Interviewer: The target is a transporter from Sulfurimonas, possibly just one domain of it: MSTITAKVAAIQTVQNLHVVHFTCNESTLGMMSLELPKALTRNTEVLLTCKPTAIAIAKNLQGELSHANQLHVMVHSIEVGELLSVVVLQFHDDILESIITSDSLKRMQLHVGESVIALIKSSDLSLKEILS

The starting antibody Fv, numbered sequentially along each chain, is: VH: QVQLVQSGAEVKETGESLNISCKVSGNSATDLRASWVRQMPGNGLEWMGRIRPSAFILNYRPSFQGHVTISADKSTSTAYLQWRSLKASDTAMYYCARLEIVRNPSSGAPVHVFIWGQGTMVTVSS VL: EIVMTQSPLTLPVTPGAPASISCRSSQSLDDIPGGDLLDWYLQKPGQSPQLLIYLISNRLSGVPDRFSGSGSGTDFTLKISRVEAEDVGVYYCMQVGYYVDFGQGTRLEIK

Computed backbone of the complex, before any changes:
Amino acid sequence: MSTITAKVAAIQTVQNLHVVHFTCNESTLGMMSLELPKALTRNTEVLLTCKPTAIAIAKNLQGELSHANQLHVMVHSIEVGELLSVVVLQFHDDILESIITSDSLKRMQLHVGESVIALIKSSDLSLKEILS
Amino acid sequence: QVQLVQSGAEVKETGESLNISCKVSGNSATDLRASWVRQMPGNGLEWMGRIRPSAFILNYRPSFQGHVTISADKSTSTAYLQWRSLKASDTAMYYCARLEIVRNPSSGAPVHVFIWGQGTMVTVSS
Amino acid sequence: EIVMTQSPLTLPVTPGAPASISCRSSQSLDDIPGGDLLDWYLQKPGQSPQLLIYLISNRLSGVPDRFSGSGSGTDFTLKISRVEAEDVGVYYCMQVGYYVDFGQGTRLEIK
């Protein structure tokens, strides 16, 4: 699973729904969750996680997307399979892995060293660990 | 730090089956992935294939497909290389290896490096 | 499948002399998704291979600056500006793509 180190900037709650905003290297991240640990408060450092199959990749994006998390990343490496491929993405000091179809890899002509956008919905971002 | 520990050396006869193992431990062991590399006596390195169950990757070099079986057990973080019927030409050193991302200490840049097991010597006699 | 062809296969060198090892791929690495992973490994006797150069030209930390890599497309080169006794071993170029393809190896020897 991919991990991102971040700090809680704000928590908004309605009933049992929580929308958490984080800061990470001048970027902002958003997470929605139906449960939060009571220890999670403003300025808490955390480790966030996302399933590799939930990380989409975009390049030459035109228009707007509802994905709350649009991360500027670099393609670090690619592991090619027959049907699926793993694209390793570098986000500052963190490594993210995205699983896409090998057909999409070919169609997008992804190459190592290329700058792309990683897309993660707020519902696909999860709390892995409280660090502080 | 990922570590790969292989099963011990094997002395076998032609026609016997064999299963050698590679246990992966360390920070990333739960995302099991491994390659198998053959080195025949006095010869170079030959990549045989790789497995990564989480991404449904199982790639064989065509010359090895059908001759060996590569498999994995995620619950024990162990990869396997298997023969149904050994031949004398299977005598070789077999390495498991994992392409891992590490940081170059001088630049901090991510680097792909094979992390190698210690090797398993397989000797097949008639 | 990409064939990586090294030359020479045996390279005897006088201590202090330069050495050059060629690696040629059967197709341009520019045309392969993920194919930019062209590395150079050294296998010393009785040891597992160890990385020297990654991504064509980058030295791993701790590798002496007498080692350099270059190339593009189908043609890649490892150079040693001044060979030392500790440089003895077999040098492999390696490409990662759908397969992992090693060159045949170049055995560096001190004459």
């Amino acid at each position: 699973m991919s991990t991102i180190t971040a700090k809680v900037a704000a928590i908004q709650t309605v009933q049992n729904l929580h929308v958490v905003h984080f800061t990470c290297n001048e970027s902002t991240l958003g997470m929605m969750s139906l449960e939060l640990p009571k220890a999670l408060t403003r300025n808490t450092e955390v480790l966030l996680t996302c399933k590799p199959t939930a990380i989409a990749i975009a390049k030459n994006l035109q228009g707007e997307l509802s994905h709350a998390n649009q991360l500027h990343v670099m393609v670090h490496s690619i592991e090619v399979g027959e049907l699926l491929s793993v694209v390793v993405l570098q986000f500052h000091d963190d490594i993210l892995e995205s699983i896409i179809t090998s057909d999409s890899l070919k169609r997008m002509q992804l190459h190592v060293g290329e700058s792309v956008i990683a897309l993660i919905k707020s519902s696909d971002l999860s709390l892995k660990e409280i660090l502080s | 730090q990922v570590q790969l520990v292989q099963s011990g050396a094997e002395v076998k006869e032609t026609g016997e089956s064999l299963n050698i193992s590679c246990k992966v431990s360390g920070n990333s062991a739960t995302d099991l992935r491994a390659s198998w590399v053959r080195q025949m006596p006095g010869n170079g390195l030959e990549w045989m294939g790789r497995i990564r169950p989480s991404a449904f990757i199982l790639n064989y070099r065509p010359s090895f497909q059908g001759h060996v079986t590569i498999s994995a057990d995620k619950s024990t973080s162990t990869a396997y290389l298997q023969w149904r019927s050994l031949k004398a030409s299977d005598t070789a050193m077999y390495y498991c290896a994992r392409l891992e991302i590490v940081r170059n200490p001088s630049s901090g840049a991510p680097v792909h490096v094979f992390i190698w097991g210690q090797g398993t010597m397989v000797t097949v006699s008639s | 499948e990409i064939v990586m062809t090294q030359s020479p296969l045996t390279l005897p060198v006088t201590p202090g002399a330069p050495a050059s090892i060629s690696c040629r791929s059967s197709q341009s690495l520019d045309d392969i998704p993920g194919g930019d992973l062209l590395d150079w490994y050294l296998q010393k006797p009785g040891q597992s291979p160890q990385l020297l150069i990654y991504l064509i030209s980058n030295r791993l930390s701790g590798v002496p600056d007498r080692f350099s890599g270059s190339g593009s497309g189908t043609d890649f080169t490892l150079k040693i500006s001044r060979v030392e006794a500790e440089d003895v071993g077999v040098y492999y170029c390696m490409q990662v793509g759908y397969y992992v393809d090693f060159g045949q190896g170049t055995r560096l020897e001190i004459k």

Designer: All structures and binding effects here are model predictions, not experimental findings.

Interviewer: The first variant is VL P33T, in CDR-L1, where the proline rests against target Leu105. What is your verdict?

Designer: Neutral; predicted binding is about flat, so the parent stays. Threonine also rests against Leu105, suggesting that this contact doesn't need the proline ring.

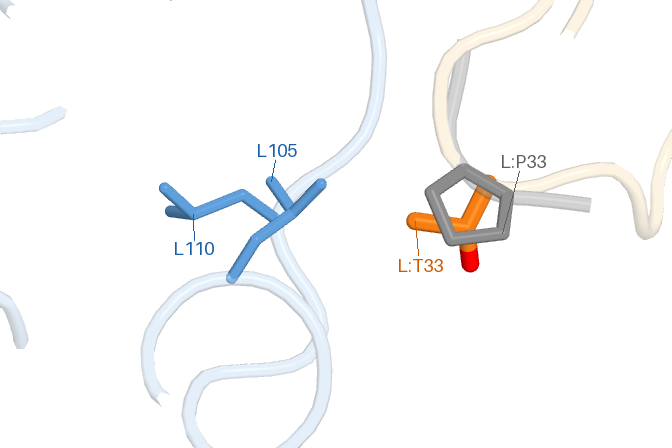
VL P33T near target Leu105 and Leu110, with the old side chain gray, the new one orange and target residues blue. These views use one predicted model apiece and draw its polar contacts as dashes; some don't hold up in repeat predictions, and the text doesn't count them.

Interviewer: In VH D31N+R52Y, Asp31 of CDR-H1 sits near the like-charged target Glu97. Arg52 of CDR-H2 forms salt bridges with target Glu79 and Glu97 and lies against Val86. Is this an upgrade?

Designer: No, a predicted downgrade, with no reliable binding arrangement. Tyrosine cannot replace the positive charge between two glutamates, which may outweigh any repulsion relieved at position 31, though the edits aren't separated.

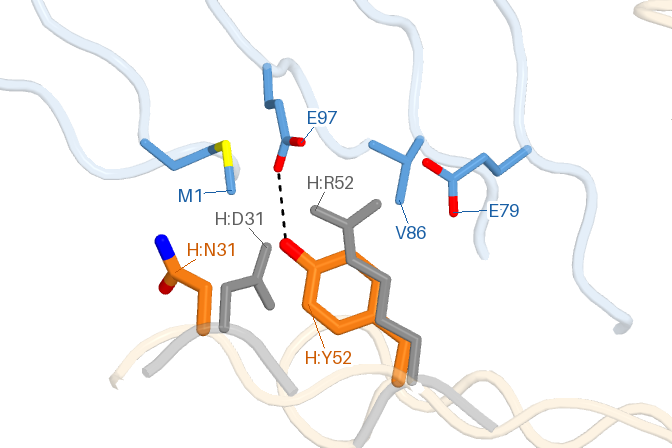
VH D31N+R52Y with target Glu79, Val86 and Glu97.

Interviewer: VH Arg50, in CDR-H2, lies against target Glu79, pairs with its charge and hydrogen-bonds to the Val80 backbone. Is R50T a gain or a loss?

Designer: Seemingly a loss, as modelled. Threonine only grazes Glu79, and is probably too short to reach the Val80 backbone. VH Arg33 picks up a salt bridge to Glu79, apparently without compensating.

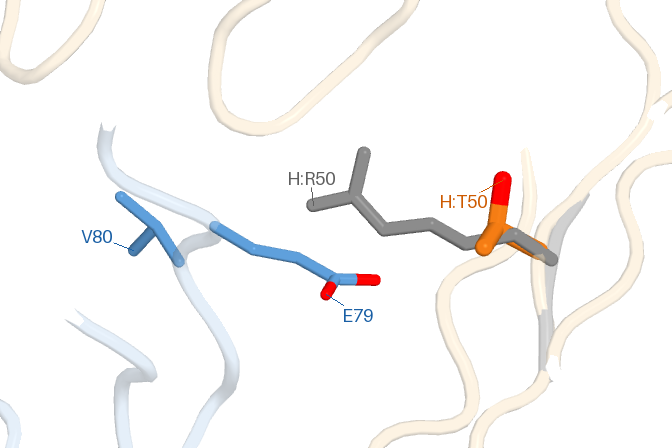
VH R50T with target Glu79 and Val80.

Interviewer: VH D31Y changes only that aspartate near target Glu97. How would you categorise it?

Designer: Affinity-reducing, by prediction. Tyrosine merely brushes target Met1 and Glu97. VH Arg33 gains a salt bridge to Glu79, but VH Ile101 loses its contact with target His76. Perhaps the bulky ring shifts the fit; removing a like charge is not enough here.

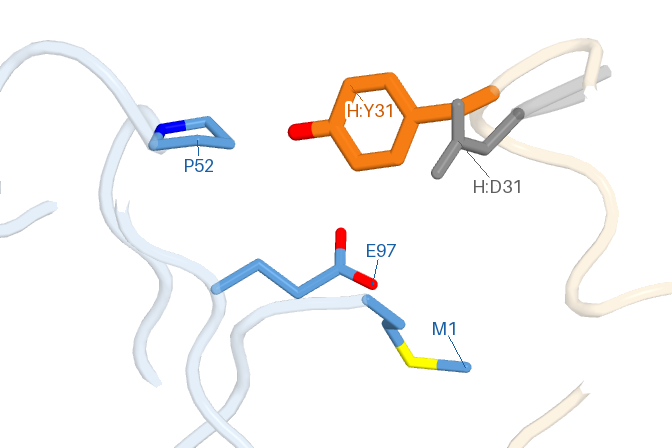
VH D31Y with target Met1, Pro52 and Glu97.

Interviewer: VH Asn59, in CDR-H2, hydrogen-bonds to the backbone of target Val80. Is N59L a neutral change?

Designer: No, it is predicted to be detrimental. Leucine touches Val80, but its side chain cannot hydrogen-bond. Although VL Leu37 gains contact with target Val112, VH Arg50 loses its salt bridge and VL Tyr98 leaves target Gly81. The amide likely helps hold this polar network together.

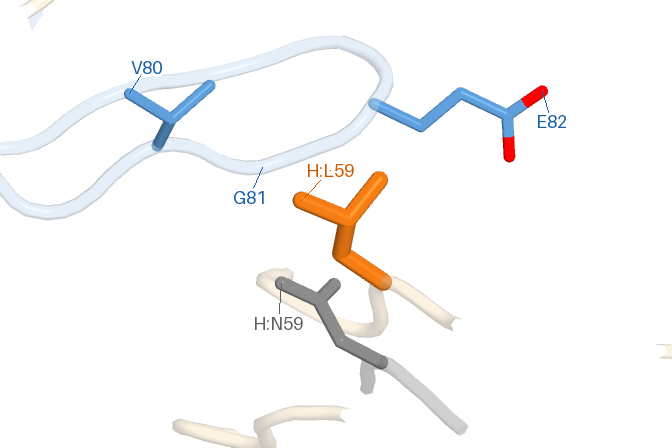
VH N59L with target Val80, Gly81 and Glu82.

Interviewer: Next is VH R33F+R52I+I57L with VL D30Q. Arg33 grazes target Glu79, Arg52 bridges the two glutamates, Ile57 lies on target Glu79 and Gly81, and VL Asp30 grazes target His111. Does this hurt or help?

Designer: It hurts predicted binding badly, and no dependable pose emerges. Stripping two positive charges from beside an acidic patch is the likely cause, but no single edit can be blamed.

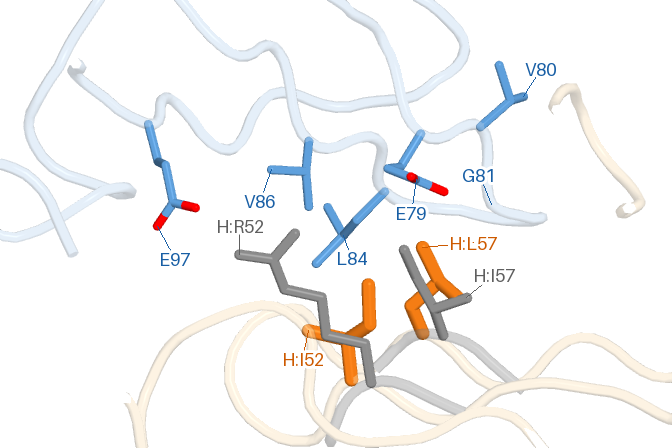
VH R52I+I57L with target Glu79, Gly81, Val86 and Glu97.

Interviewer: VH R103K+P110F alters CDR-H3. Arg103 hydrogen-bonds to the backbone of target Asp93, and Pro110 sits against target His76 and Gln90. Your verdict?

Designer: Favourable; predicted binding goes up, and this becomes the parent. Lys103 forms a salt bridge with Asp93. Phe110 covers His76, Gln90, Asp93 and Ile95, and its backbone hydrogen-bonds to His76, using an NH that proline lacks. Both edits plausibly contribute.

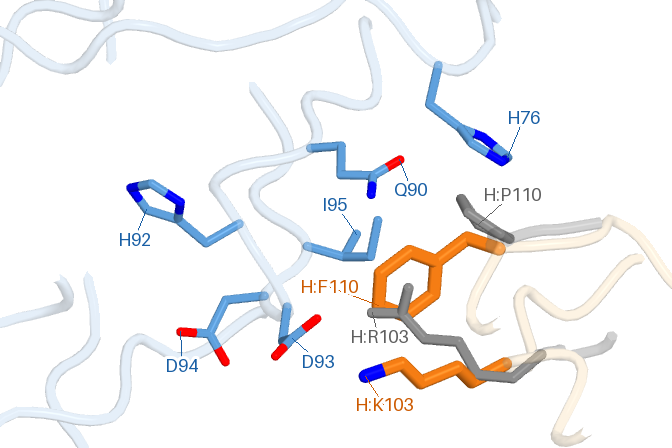
VH R103K+P110F with target His76, Gln90, Asp93 and Ile95.

Interviewer: VH R52E changes only the arginine that bridges target Glu79 and Glu97 and touches Val86. An upgrade?

Designer: No, a large predicted downgrade, leaving the pose uncertain. A negative charge between two glutamates should be repelled, and this single edit points to Arg52 as an anchor.

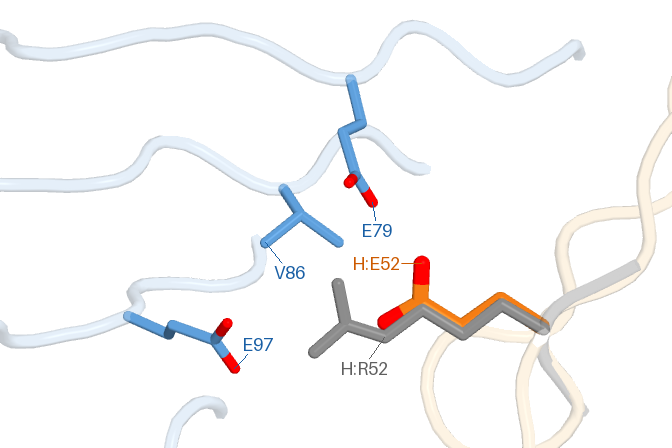
VH R52E with target Glu79, Val86 and Glu97.

Interviewer: VH Ser54, in CDR-H2, only skims target Ile99. Is S54T a gain or a loss, in your view?

Designer: Seemingly neither; a wash in the predictions, so the parent stays. Threonine skims Ile99 too, and its extra methyl apparently finds little to hold.

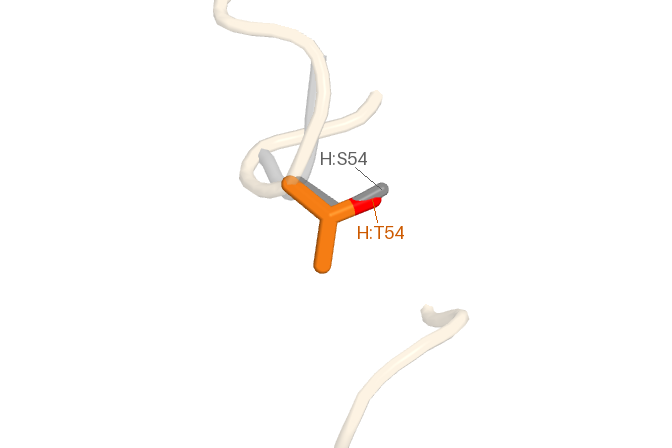
VH S54T, with no target residue close enough to draw.

Interviewer: Now VH A29S+K103R+P105K with VL D30V. Lys103 has its salt bridge to target Asp93, while the others make no lasting target contact. Which category fits?

Designer: Affinity-enhancing, as computed, and all four edits carry forward. The restored Arg103 now combines a salt bridge, a backbone hydrogen bond and close packing at Asp93, which suits its broad guanidinium group. The other three still make no lasting contact, but could act indirectly, so arginine cannot take sole credit.

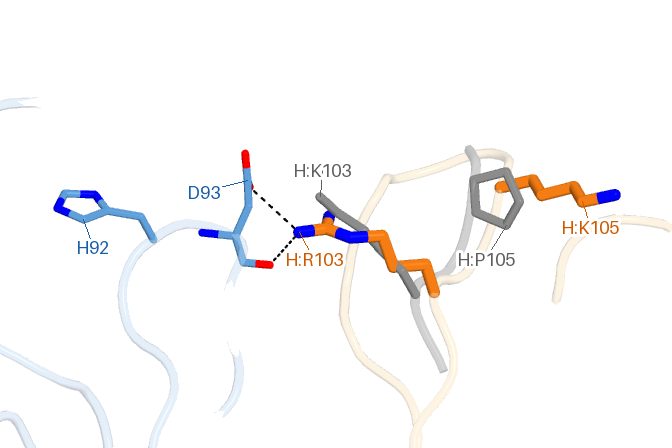
VH K103R+P105K with target His92 and Asp93.

Interviewer: VH His112, in CDR-H3, leans on target His76 and hydrogen-bonds to Ser77. Is H112N neutral?

Designer: No, it is predicted to be beneficial and becomes the parent. Asparagine keeps the Ser77 bond but gives up the His76 packing. VH Phe110 also stops packing there, and VH Phe56 leaves target Leu84. A smaller polar group may fit more comfortably, but the contacts don't explain the gain.

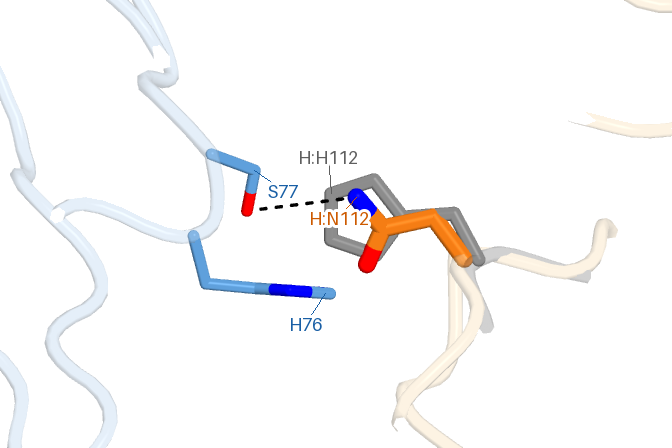
VH H112N with target His76 and Ser77.

Interviewer: In VH R50I+I57P, Arg50 holds target Glu79 and the Val80 backbone, while Ile57 lies on Glu79 and Gly81. Does the pair hurt or help?

Designer: It hurts greatly in the model. Ile50 makes no lasting contact, Pro57 just grazes target Leu84, and VH Arg103 loses its bond to the Asp93 backbone. New contacts from VH Arg33, VH Asn112 and VL Pro33 don't compensate. Losing Arg50 probably costs, as before, and proline may also distort CDR-H2.

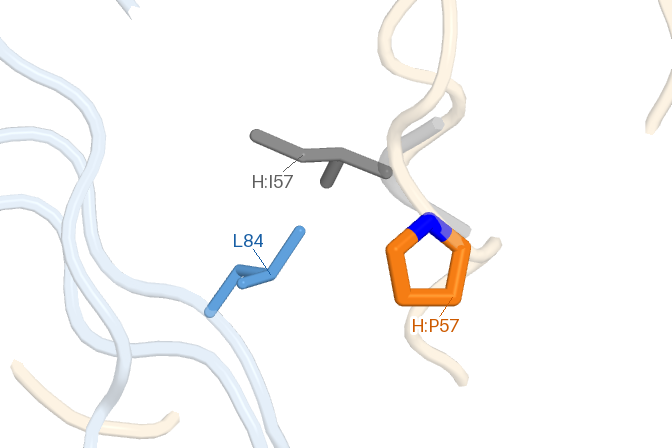
VH I57P near target Leu84, with the old binder laid onto the new pose.

Interviewer: VL Val30, in CDR-L1, now brushes target His111. What verdict does V30I get?

Designer: Neutral; expected binding is roughly flat, and valine stays. Isoleucine makes no persistent contact, so this position is probably too peripheral for one more carbon to matter.

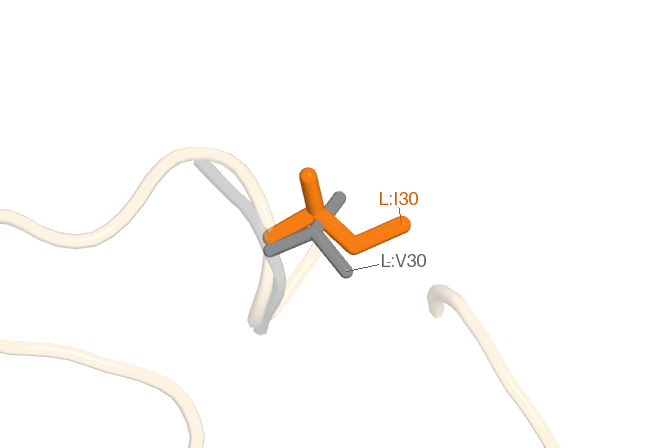
VL V30I, with no target residue close enough to draw.

Interviewer: Take VH R52Q+N59D+I101L+F110M. On the target, Arg52 bridges Glu79 and Glu97, Asn59 bonds to the Val80 backbone, Ile101 contacts Val88 and Ile95, and Phe110 covers Gln90, Asp93 and Ile95. Is it an upgrade?

Designer: No, a severe predicted downgrade, without a trustworthy pose. Removing Arg52 and adding an acid near an acidic surface are plausible causes. The two hydrophobic swaps can't be judged separately.

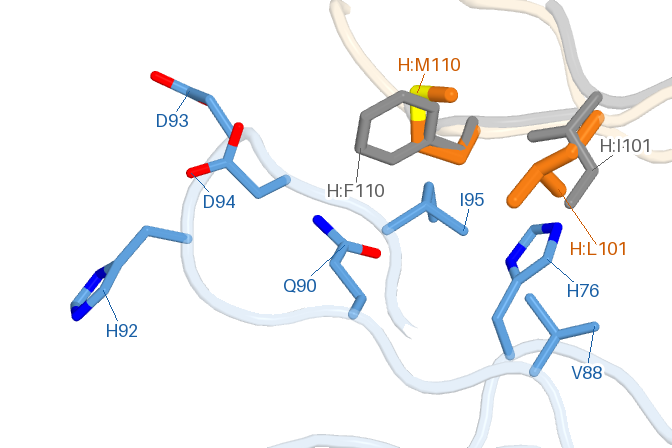
VH I101L+F110M near target Val88, Gln90, Asp93 and Ile95, with the variant laid onto the earlier design's pose.

Interviewer: VH F110L with VL G34M changes that same phenylalanine and a CDR-L1 glycine that skims target Ile78, Leu110, His111 and Val112. Gain or loss?

Designer: Seemingly a wash for predicted binding, so neither is kept. Leu110 of VH retains Gln90 and Ile95 but not Asp93, while VL Met34 settles against target Ile78 and Val80. VL Pro33 gains a backbone bond to Val112, VH Arg50 loses its bond to Val80, and VH Ile101 trades Val88 for His76. Gains and losses may cancel.

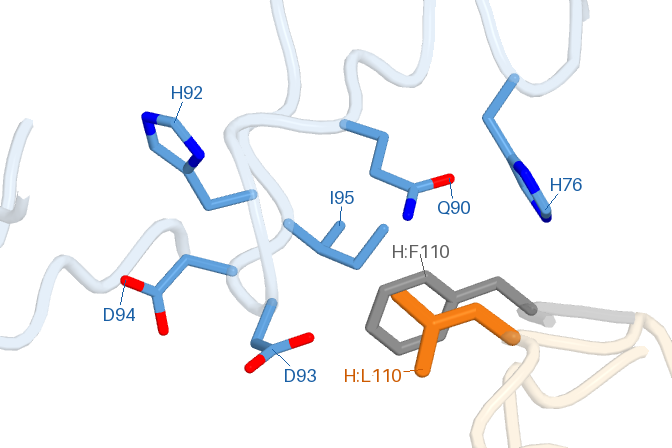
VH F110L with target Gln90, Asp93 and Ile95.

Interviewer: Consider VH S28N+I57L with VL D36R+L37R. Ile57 lies on target Glu79 and Gly81, Asp36 skims target His76, Ser77 and Val112, and Ser28 and Leu37 have no lasting contact. How would you categorise it?

Designer: About affinity-neutral, by prediction, so the parent stays. Leu57 only brushes its target neighbours, Arg37 takes over Asp36's glancing contacts, and Asn28 and Arg36 hold nothing. VH Arg50 loses its grip on Glu79, perhaps offset by VH Phe56 regaining target Leu84 and VH Asn112 bonding to His76.

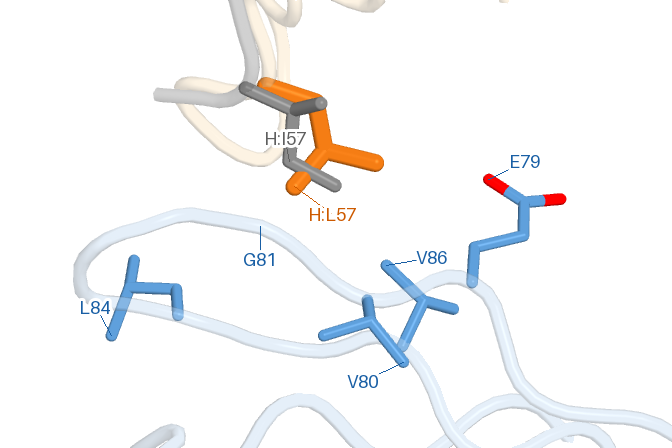
VH I57L with target Glu79, Val80, Gly81, Leu84 and Val86.

Interviewer: Which design comes out best overall?

Designer: The parent carrying VH A29S+P105K+P110F+H112N and VL D30V, with VH Arg103 back as it began. It is predicted to bind far better than the start, with a confidently modelled interface: VH: QVQLVQSGAEVKETGESLNISCKVSGNSSTDLRASWVRQMPGNGLEWMGRIRPSAFILNYRPSFQGHVTISADKSTSTAYLQWRSLKASDTAMYYCARLEIVRNKSSGAFVNVFIWGQGTMVTVSS VL: EIVMTQSPLTLPVTPGAPASISCRSSQSLVDIPGGDLLDWYLQKPGQSPQLLIYLISNRLSGVPDRFSGSGSGTDFTLKISRVEAEDVGVYYCMQVGYYVDFGQGTRLEIK

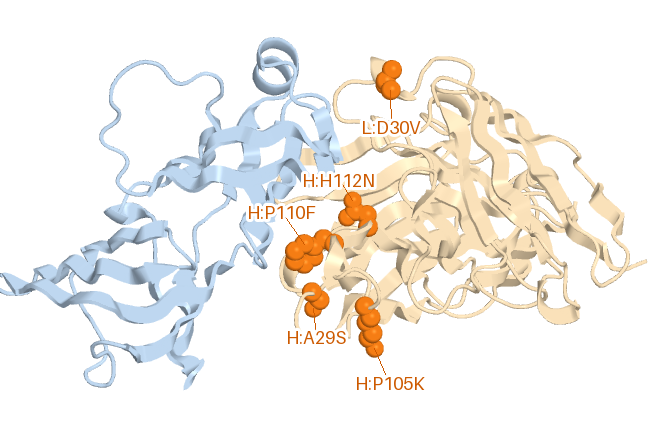
The final complex, with the target pale blue, the binder pale orange and side chains that differ from the start as orange spheres.

Interviewer: What does this target want from a binder?

Designer: The predictions favour positive charge facing its acidic residues: VH Arg52 between Glu79 and Glu97, VH Arg50 at Glu79, and VH Arg103 at Asp93, where lysine also forms a salt bridge. They favour small amides for hydrogen bonding, with VH Asn59 at the target's Val80 backbone and VH Asn112 at Ser77.

Hydrophobic side chains supply the rest. VH Phe110 covers target Gln90, Asp93 and Ile95, though leucine may serve, and VH Ile101 meets Val88 and Ile95. VH Ile57 and VL Tyr98 flank the target's Glu79 to Gly81 stretch.

The predictions argue against replacing VH Arg50 or Arg52, above all reversing the charge at 52, and against leucine at VH 59 or tyrosine at VH 31. Conservative edits at the rim, such as VH 54 and VL 30, are expected to change little.